Mutating a nanobody against YgiN

The target is the quinol monooxygenase YgiN from Rhizobium.

Target sequence: MATNNNETAALAPTTYFIKFKVKPGKNADFEKAIGEVMDGVREKETGNVYCDLLRFPEDHQTYAIVERFKDVEASAIHAEGEHIETFKAAILKNDLLDGPPEVQDLAFIRSK

Starting nanobody, numbered sequentially: EVQLVESGGGLVQAGGSLRLSCVASGISEDMENVAWYRQPPGNERDWVATIFLGMAFYADSVKGRFTVSRDNAKNTLYLQMNSLEPEDTATYYCWDNGHYIWGQGTLVTVSS

A model of the two together, with the target as the first chain:
Amino acid sequence: MATNNNETAALAPTTYFIKFKVKPGKNADFEKAIGEVMDGVREKETGNVYCDLLRFPEDHQTYAIVERFKDVEASAIHAEGEHIETFKAAILKNDLLDGPPEVQDLAFIRSK
Amino acid sequence: EVQLVESGGGLVQAGGSLRLSCVASGISEDMENVAWYRQPPGNERDWVATIFLGMAFYADSVKGRFTVSRDNAKNTLYLQMNSLEPEDTATYYCWDNGHYIWGQGTLVTVSS
């Protein structure tokens, strides 16, 4: 397997699993803030394949986003989106998170 | 190729201070999701502090004593450690989540 030390190979994934730990009492504010991001993705990002918000059943303060983009260009467009900046501002203004998000890049293998 | 090199470790008396540096090379973008971890002798690697999208997060054991910061012009992540305790003795590692790269570590020894 050839490794490229630039942006085009194993270091530029298009599928992400992201966990958010939300401070007690902040669930509704967090869901609103992330919901606005997801609305922006639905309305404006044709390169998004899916974006799902999930919550752990045994830990209601831990949420996950599972998302996939069709290519690295679509991922870059998402990362630079105005709704991402709005989300960051909401996190800071309302002190929503009880720790840093955990981000994992994943390789897409198959869908139905 | 991305590389991370930590420096600034050493021997310090309890109550003292140290500043660790982590210099990144081979990156073309800002360090947006970067962290410090530490591994005490004979123990697992523990999370210390994270910068995620400009927001700083800290483990409870270091809050108020440690400050994480970043200088993107120098591609450098810092950890200012004050009021050091013997329990802070560990090898400190820099982690770049965007590139899945660890540094080689820098040893901090806090004597009583």
């Amino acid at each position: 397997m050839a490794t490229n030390n630039n942006e085009t190979a194993a270091l530029a994934p298009t599928t992400y699993f992201i966990k958010f730990k939300v401070k007690p009492g902040k669930n509704a504010d967090f869901e609103k803030a992330i919901g606005e991001v997801m609305d922006g993705v639905r309305e404006k990002e044709t390169g998004n394949v899916y974006c799902d918000l999930l919550r752990f059943p045994e830990d209601h303060q831990t949420y996950a986003i599972v998302e996939r983009f069709k290519d690295v260009e679509a991922s870059a467009i998402h990362a630079e989106g105005e709704h991402i900046e709005t989300f960051k501002a909401a996190i800071l203004k309302n002190d929503l998170l009880d720790g840093p998000p955990e981000v994992q890049d994943l390789a897409f293998i198959r869908s139905k | 190729e991305v590389q991370l090199v930590e420096s600034g470790g050493g021997l310090v008396q309890a109550g003292g201070s140290l500043r660790l540096s982590c210099v990144a090379s081979g990156i073309s973008e800002d360090m947006e999701n970067v962290a410090w971890y530490r591994q005490p002798p004979g123990n697992e690697r523990d999370w210390v502090a994270t910068i995620f999208l400009g927001m700083a997060f800290y483990a409870d054991s270091v809050k108020g004593r440690f400050t994480v910061s970043r200088d993107n012009a120098k591609n450098t992540l810092y950890l200012q450690m004050n009021s050091l305790e013997p329990e802070d003795t560990a090898t400190y590692y820099c982690w770049d989540n965007g590139h899945y790269i660890w540094g080689q570590g820098t040893l901090v020894t806090v004597s009583s």

Every structure and binding outcome here is computed, and nothing has been measured.

The first step changes binder Leu53 to Gly and Tyr100 to Arg. Leu53 rests against target Lys88, while Tyr100 packs and hydrogen bonds with target Asp105. The pair is expected to improve binding, and becomes the incumbent, the best design so far. Gly53 hydrogen bonds to Lys88 through its backbone, and Arg100 has no stable contact. Removing a side chain may let CDR2 approach the target's helix, though neither mutation is tested alone.

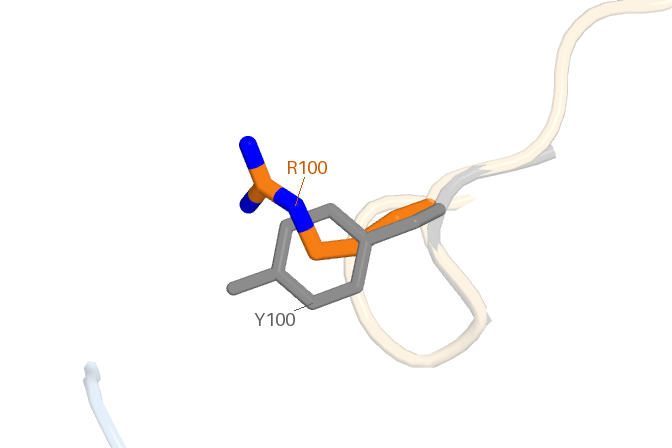
Tyr100 to Arg, with the old binder overlaid on the new pose, in colours used throughout: old side chain gray, new orange, and target residues blue (none is near enough here). Here and below, any dashes link polar atoms that lie close in one sampled model; only those that persist from model to model count as bonds in the text.

Next come binder Thr50 to Leu and Phe52 to Val. Thr50 touches target Pro100, and Phe52 lies on target Pro101 and Val103. Compared with the incumbent, this variant shows a large loss of predicted affinity. No reliable pose emerges. Leucine may crowd Pro100, or valine may cover too little surface.

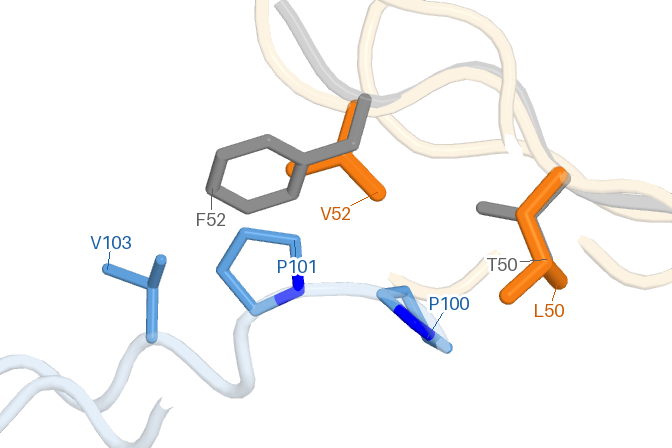
Thr50 to Leu and Phe52 to Val, near target Pro100, Pro101 and Val103.

Binder Met55 to Trp and Phe57 to His alter the residues covering target Lys88, Ile91 and Leu92, and target Leu97 and Gly99 through Pro101, respectively. After these mutations, computed affinity is far lower. The binder cannot be placed with confidence, perhaps because tryptophan is too bulky for the helix or histidine too polar for the loop.

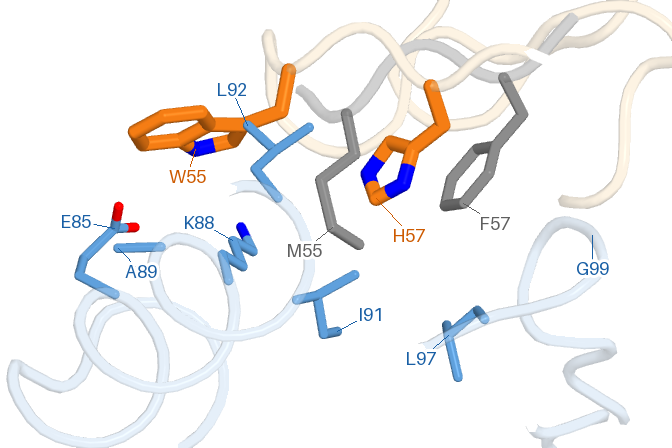
Met55 to Trp and Phe57 to His, near target Lys88, Ile91, Leu92 and Leu97.

Binder Phe52 to His and Phe57 to Met replace both rings on the target's Leu97 to Val103 stretch. The predicted affinity they confer trails the incumbent's by a wide margin. The pose is again uncertain, and a poorer fit to the nonpolar prolines is one possible cause.

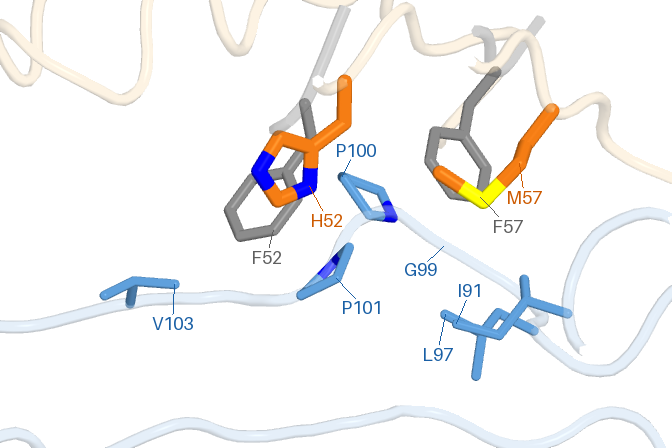
Phe52 to His and Phe57 to Met, near target Leu97, Pro100, Pro101 and Val103.

Here the step examines binder Ala56 to Ile and Phe57 to Glu. Ala56 has no lasting contact, while Phe57 covers the target's proline loop. Modelled binding is greatly diminished, with no dependable pose. A carboxylate would probably be costly to bury against this nonpolar patch.

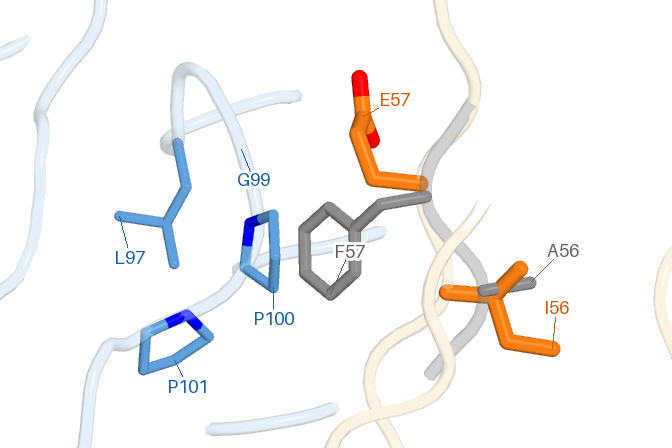
Ala56 to Ile and Phe57 to Glu, overlaid on the earlier pose, near target Leu97, Gly99, Pro100 and Pro101.

Ala56 to Ile now comes alone, at that same non-contacting binder position. The binder bearing it is predicted to engage the target less tightly than the incumbent does. Ile56 makes no stable contact either, so contacts don't explain the loss. The milder drop suggests that Glu57 adds damage of its own in the previous step.

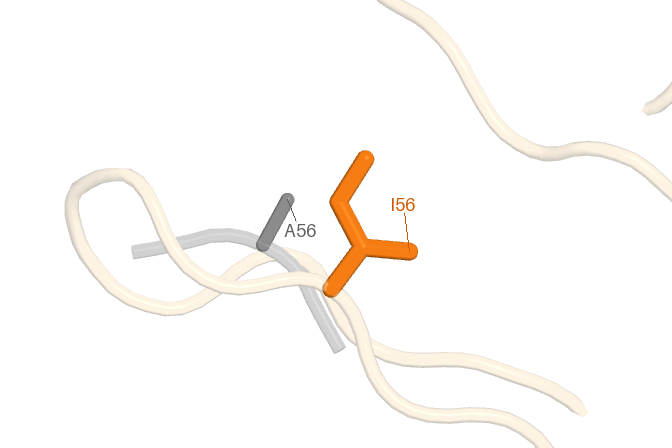
Ala56 to Ile, with no target residue near enough to draw.

Binder Thr50 to Ser and Phe57 to Tyr change two residues that touch target Pro100. Together they are expected to weaken binding. Ser50 keeps its contact, but the pose shifts, and Tyr57 trades target Pro101 for Asp98. Binder Phe52 leaves target Val103 for Lys88, Ile91 and Leu97. Those added contacts apparently don't make up for the rearrangement.

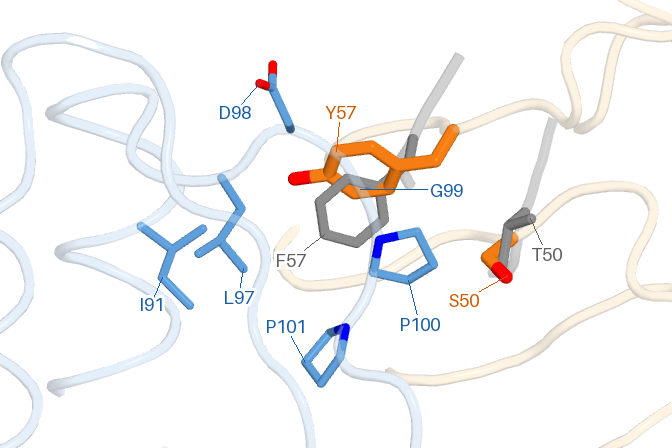
Thr50 to Ser and Phe57 to Tyr, near target Leu97 through Pro101.

The same two binder positions over target Pro100 then take Thr50 to Asp and Phe57 to Tyr. Relative to the incumbent, this design shows a severe loss of computed affinity. It has no trustworthy pose. Only position 50 differs from the previous variant, which suggests that a charge beside the proline is tolerated much less than a small hydroxyl.

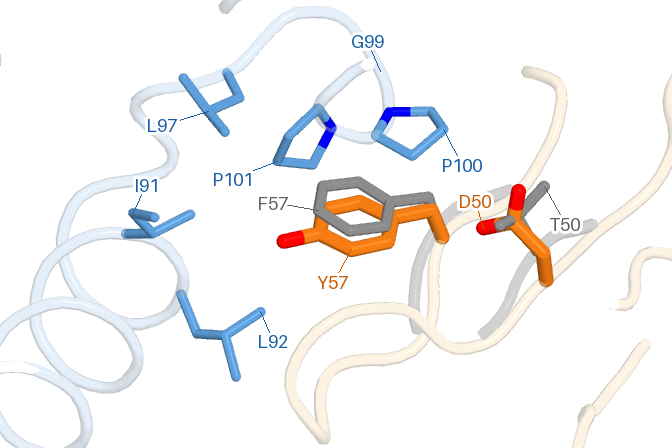
Thr50 to Asp and Phe57 to Tyr, overlaid on the earlier pose, near target Gly99, Pro100 and Pro101.

The next step pairs binder Phe57 to Leu with His99 to Ser. Phe57 spans target Leu97 and Gly99 through Pro101, and His99 has no regular partner. After these mutations, predicted affinity is much higher, and both are carried forward. Leu57 packs against target Ile91, while Ser99 remains without a partner. The pose shifts: binder Asn33 hydrogen bonds to the target Pro101 backbone, and framework Tyr37 and Trp47 reach target Pro100 and Asp98, respectively. Binder Phe52 loses target Val103, and binder Met55 loses target Leu92. Leucine may let the target's loop settle against the framework, but Ser99 could also contribute.

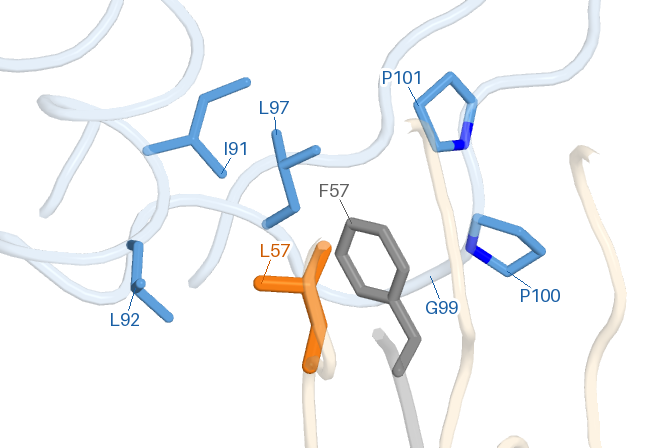
Phe57 to Leu, near target Ile91, Leu92, Leu97 and Pro100.

Binder Asn33 to Gln lengthens the side chain bonded to the target Pro101 backbone. Its modelled affinity falls short of the incumbent's. The bond survives, and binder Phe52 and Met55 regain their lost contacts. However, binder Tyr37 loses target Pro100, Leu57 loses target Ile91, and Tyr58 loses a backbone hydrogen bond to target Lys23. The extra methylene probably disturbs the spacing.

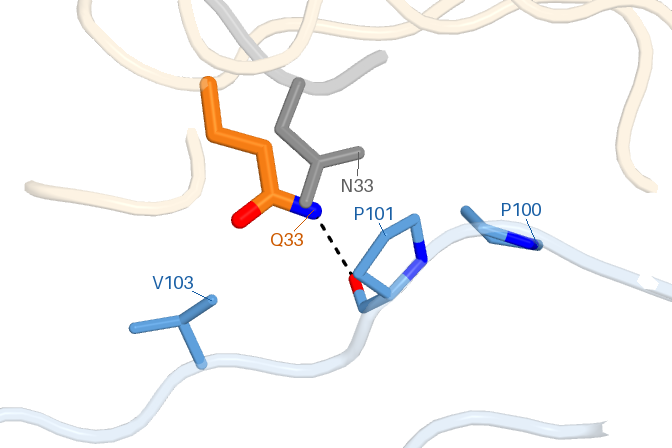
Asn33 to Gln, near target Pro100, Pro101 and Val103.

This step examines binder Leu57 to Phe and Arg100 to Leu. Leu57 touches target Ile91, and in this pose Arg100 hydrogen bonds to the target Val103 backbone and leans on Gln104. Predicted binding is sharply reduced. The binder docks differently, with Phe57 back on the proline loop and Leu100 lacking a stable contact. Either the returning ring or the missing hydrogen bond could be responsible.

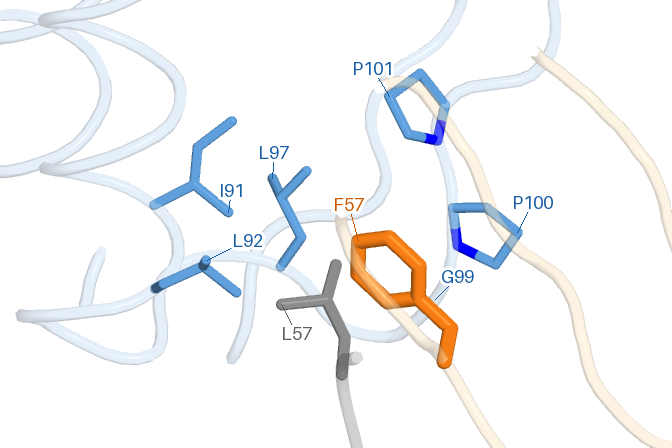
Leu57 to Phe, near target Ile91, Leu97, Pro100 and Pro101.

Binder Phe52 to Leu and Asn97 to Pro change a ring on target Pro101 and a hydrogen bond partner of the target Val103 backbone. The binder bearing them is modelled to hold the target far less tightly than the incumbent does. Leu52 touches target Ile91 and Pro101, but Pro97 only grazes Pro101. The binder's Asn33 bond and Tyr37 contact vanish, and its Met55 moves from target Ile91 to Leu92. Proline cannot donate a hydrogen bond and may also distort CDR3.

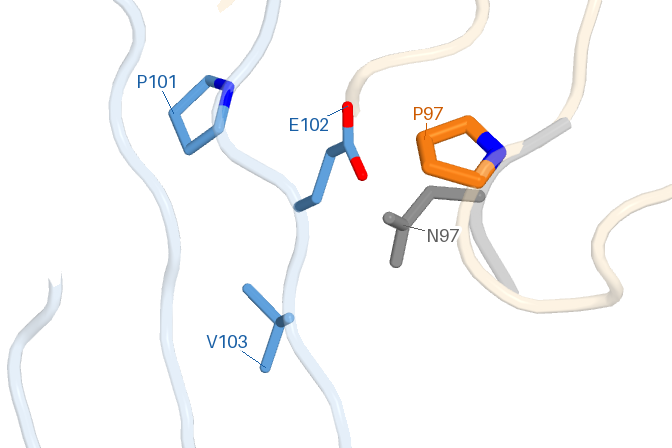
Asn97 to Pro, near target Pro101, Glu102 and Val103.

Binder Met31 to Leu changes a CDR1 residue with no persistent target contact. It is expected to leave binding about as is, and the incumbent stays. Leu31 also sits outside the interface, which likely explains the indifference.

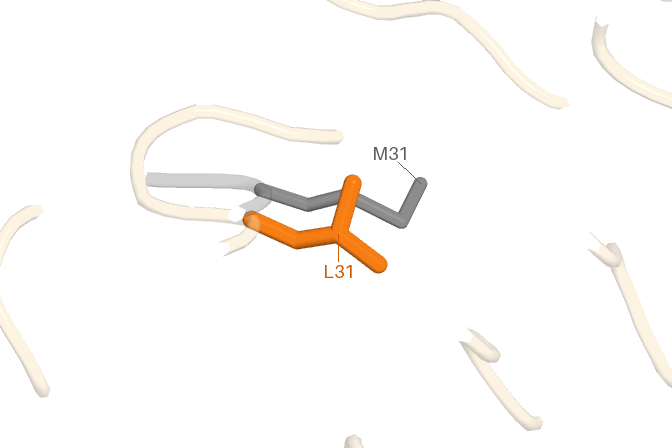
Met31 to Leu, with no target residue in range.

Next are binder Ala56 to Met and Leu57 to Phe, where Ala56 brushes target Leu92 and Leu57 contacts target Ile91. Against the incumbent, the variant shows a large drop in predicted affinity. Met56 finds no stable partner, and Phe57 returns to the proline loop. The pose shifts, restoring the earlier contacts of binder Phe52 and Met55 but undoing those gained by Asn33, Tyr37 and Trp47. This reversal suggests that position 57 steers the pose, although Met56 may share the blame.

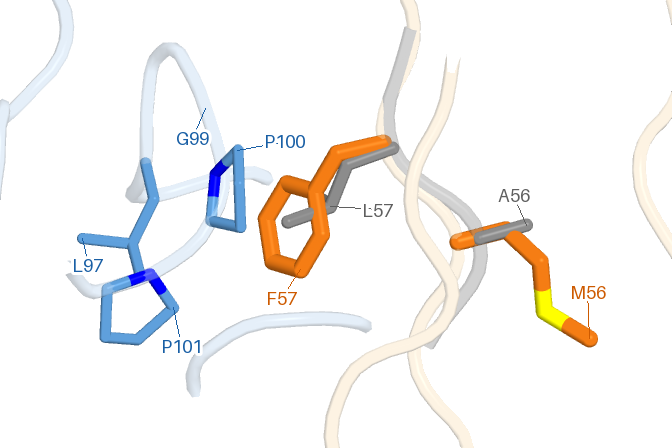
Ala56 to Met and Leu57 to Phe, with the old binder overlaid on the new pose, near target Leu97, Gly99, Pro100 and Pro101.

Binder Phe52 to Arg and Tyr58 to Trp alter the ring on target Pro101 and the residue whose backbone bonds to target Lys23. After them, computed affinity is much lower. No convincing pose is found. Burying arginine on a nonpolar surface is a plausible cause, though Trp58 is not tested separately.

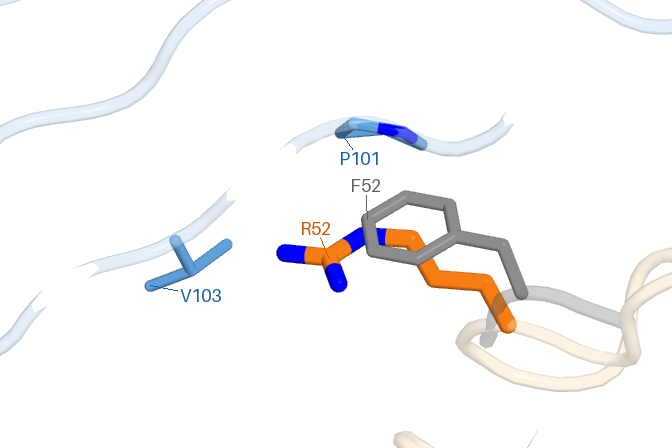
Phe52 to Arg, near target Pro101 and Val103.

Binder Thr50 to Arg and Phe52 to Trp enlarge the residues on target Pro100 and Pro101. The predicted affinity they confer lags far behind the incumbent's. The binder has no well-defined placement, so crowding or a buried charge can only be suspected.

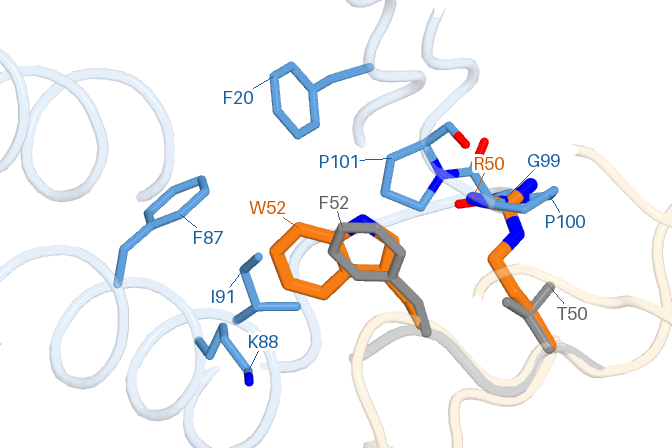
Thr50 to Arg and Phe52 to Trp, overlaid on the earlier pose, near target Lys88, Ile91, Pro100 and Pro101.

Here binder Leu57 to Tyr and Asn97 to Phe are examined, replacing the contact with target Ile91 and a bond to the target Val103 backbone. Modelled binding is heavily diminished. In a different pose, Tyr57 lies on target Gly99 and Pro100, and Phe97 on target Pro101 and Val103. Ring packing seems a poor substitute for the original interactions.

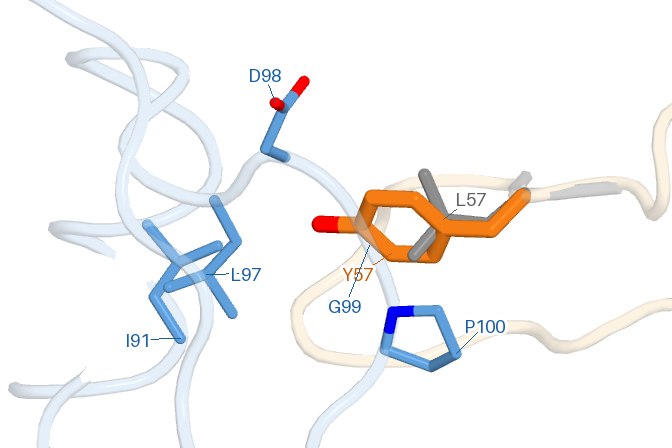
Leu57 to Tyr, with the old binder overlaid on the new pose, near target Ile91 and Leu97 through Pro100.

Phe52 to Trp is then made alone, enlarging the binder's ring on target Pro101. The binder bearing it is predicted to engage the target more tightly than the incumbent does, and the mutation is kept. Trp52 retains Pro101 and adds target Lys88 and Ile91, while binder Met55 moves from target Ile91 to Leu92. The larger ring appears to bridge helix and loop, which points to Arg50 as the problem in the earlier pairing.

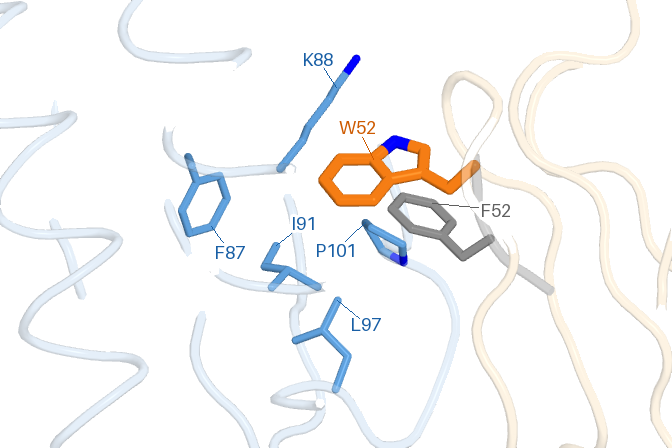
Phe52 to Trp, near target Phe87, Lys88, Ile91, Leu97 and Pro101.

That design is the overall best, with a confidently modelled interface and far better predicted binding than the start. It carries Phe52 to Trp, Leu53 to Gly, Phe57 to Leu, His99 to Ser and Tyr100 to Arg.

Final sequence: EVQLVESGGGLVQAGGSLRLSCVASGISEDMENVAWYRQPPGNERDWVATIWGGMALYADSVKGRFTVSRDNAKNTLYLQMNSLEPEDTATYYCWDNGSRIWGQGTLVTVSS

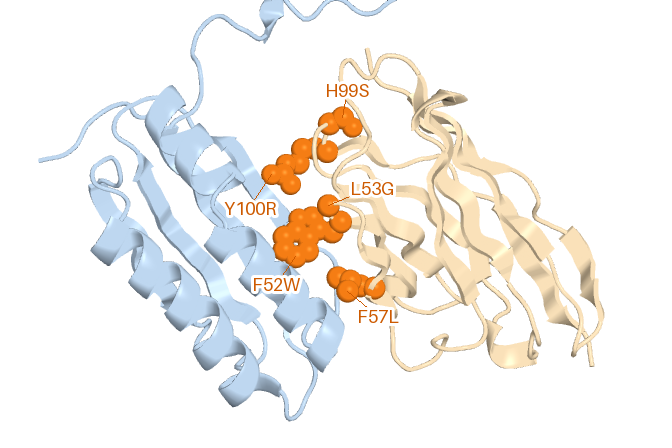
The final complex, with the target pale blue, the binder pale orange and the mutated side chains as orange spheres.

For this target, the predictions favor nonpolar cover over its proline loop and neighbouring helix. Target Pro100 is surrounded by binder Tyr37, Trp47, Trp95 and a small, neutral Thr50. A large aromatic at binder position 52 links target Pro101 to Lys88 and Ile91, while aliphatic Met55 and Leu57 complete the cover over Lys88, Ile91 and Leu92.

Around that core, the models favor hydrogen bonds to the target's backbone: a short Asn33 to Pro101, and Asn97 and Arg100 to Val103. Binder Asp60 and Lys63 form salt bridges with target Lys23 and Asp95, respectively, though neither is varied and Asp60 also sits near the like-charged Asp95.

The predictions argue against charge at binder positions 50, 52 and 57, a ring at 57, bulk at 56, a longer side chain at 33, and giving up the hydrogen bond at 97. Most of those warnings rest on paired mutations, so they are less certain than the single-mutation results at 33 and 56.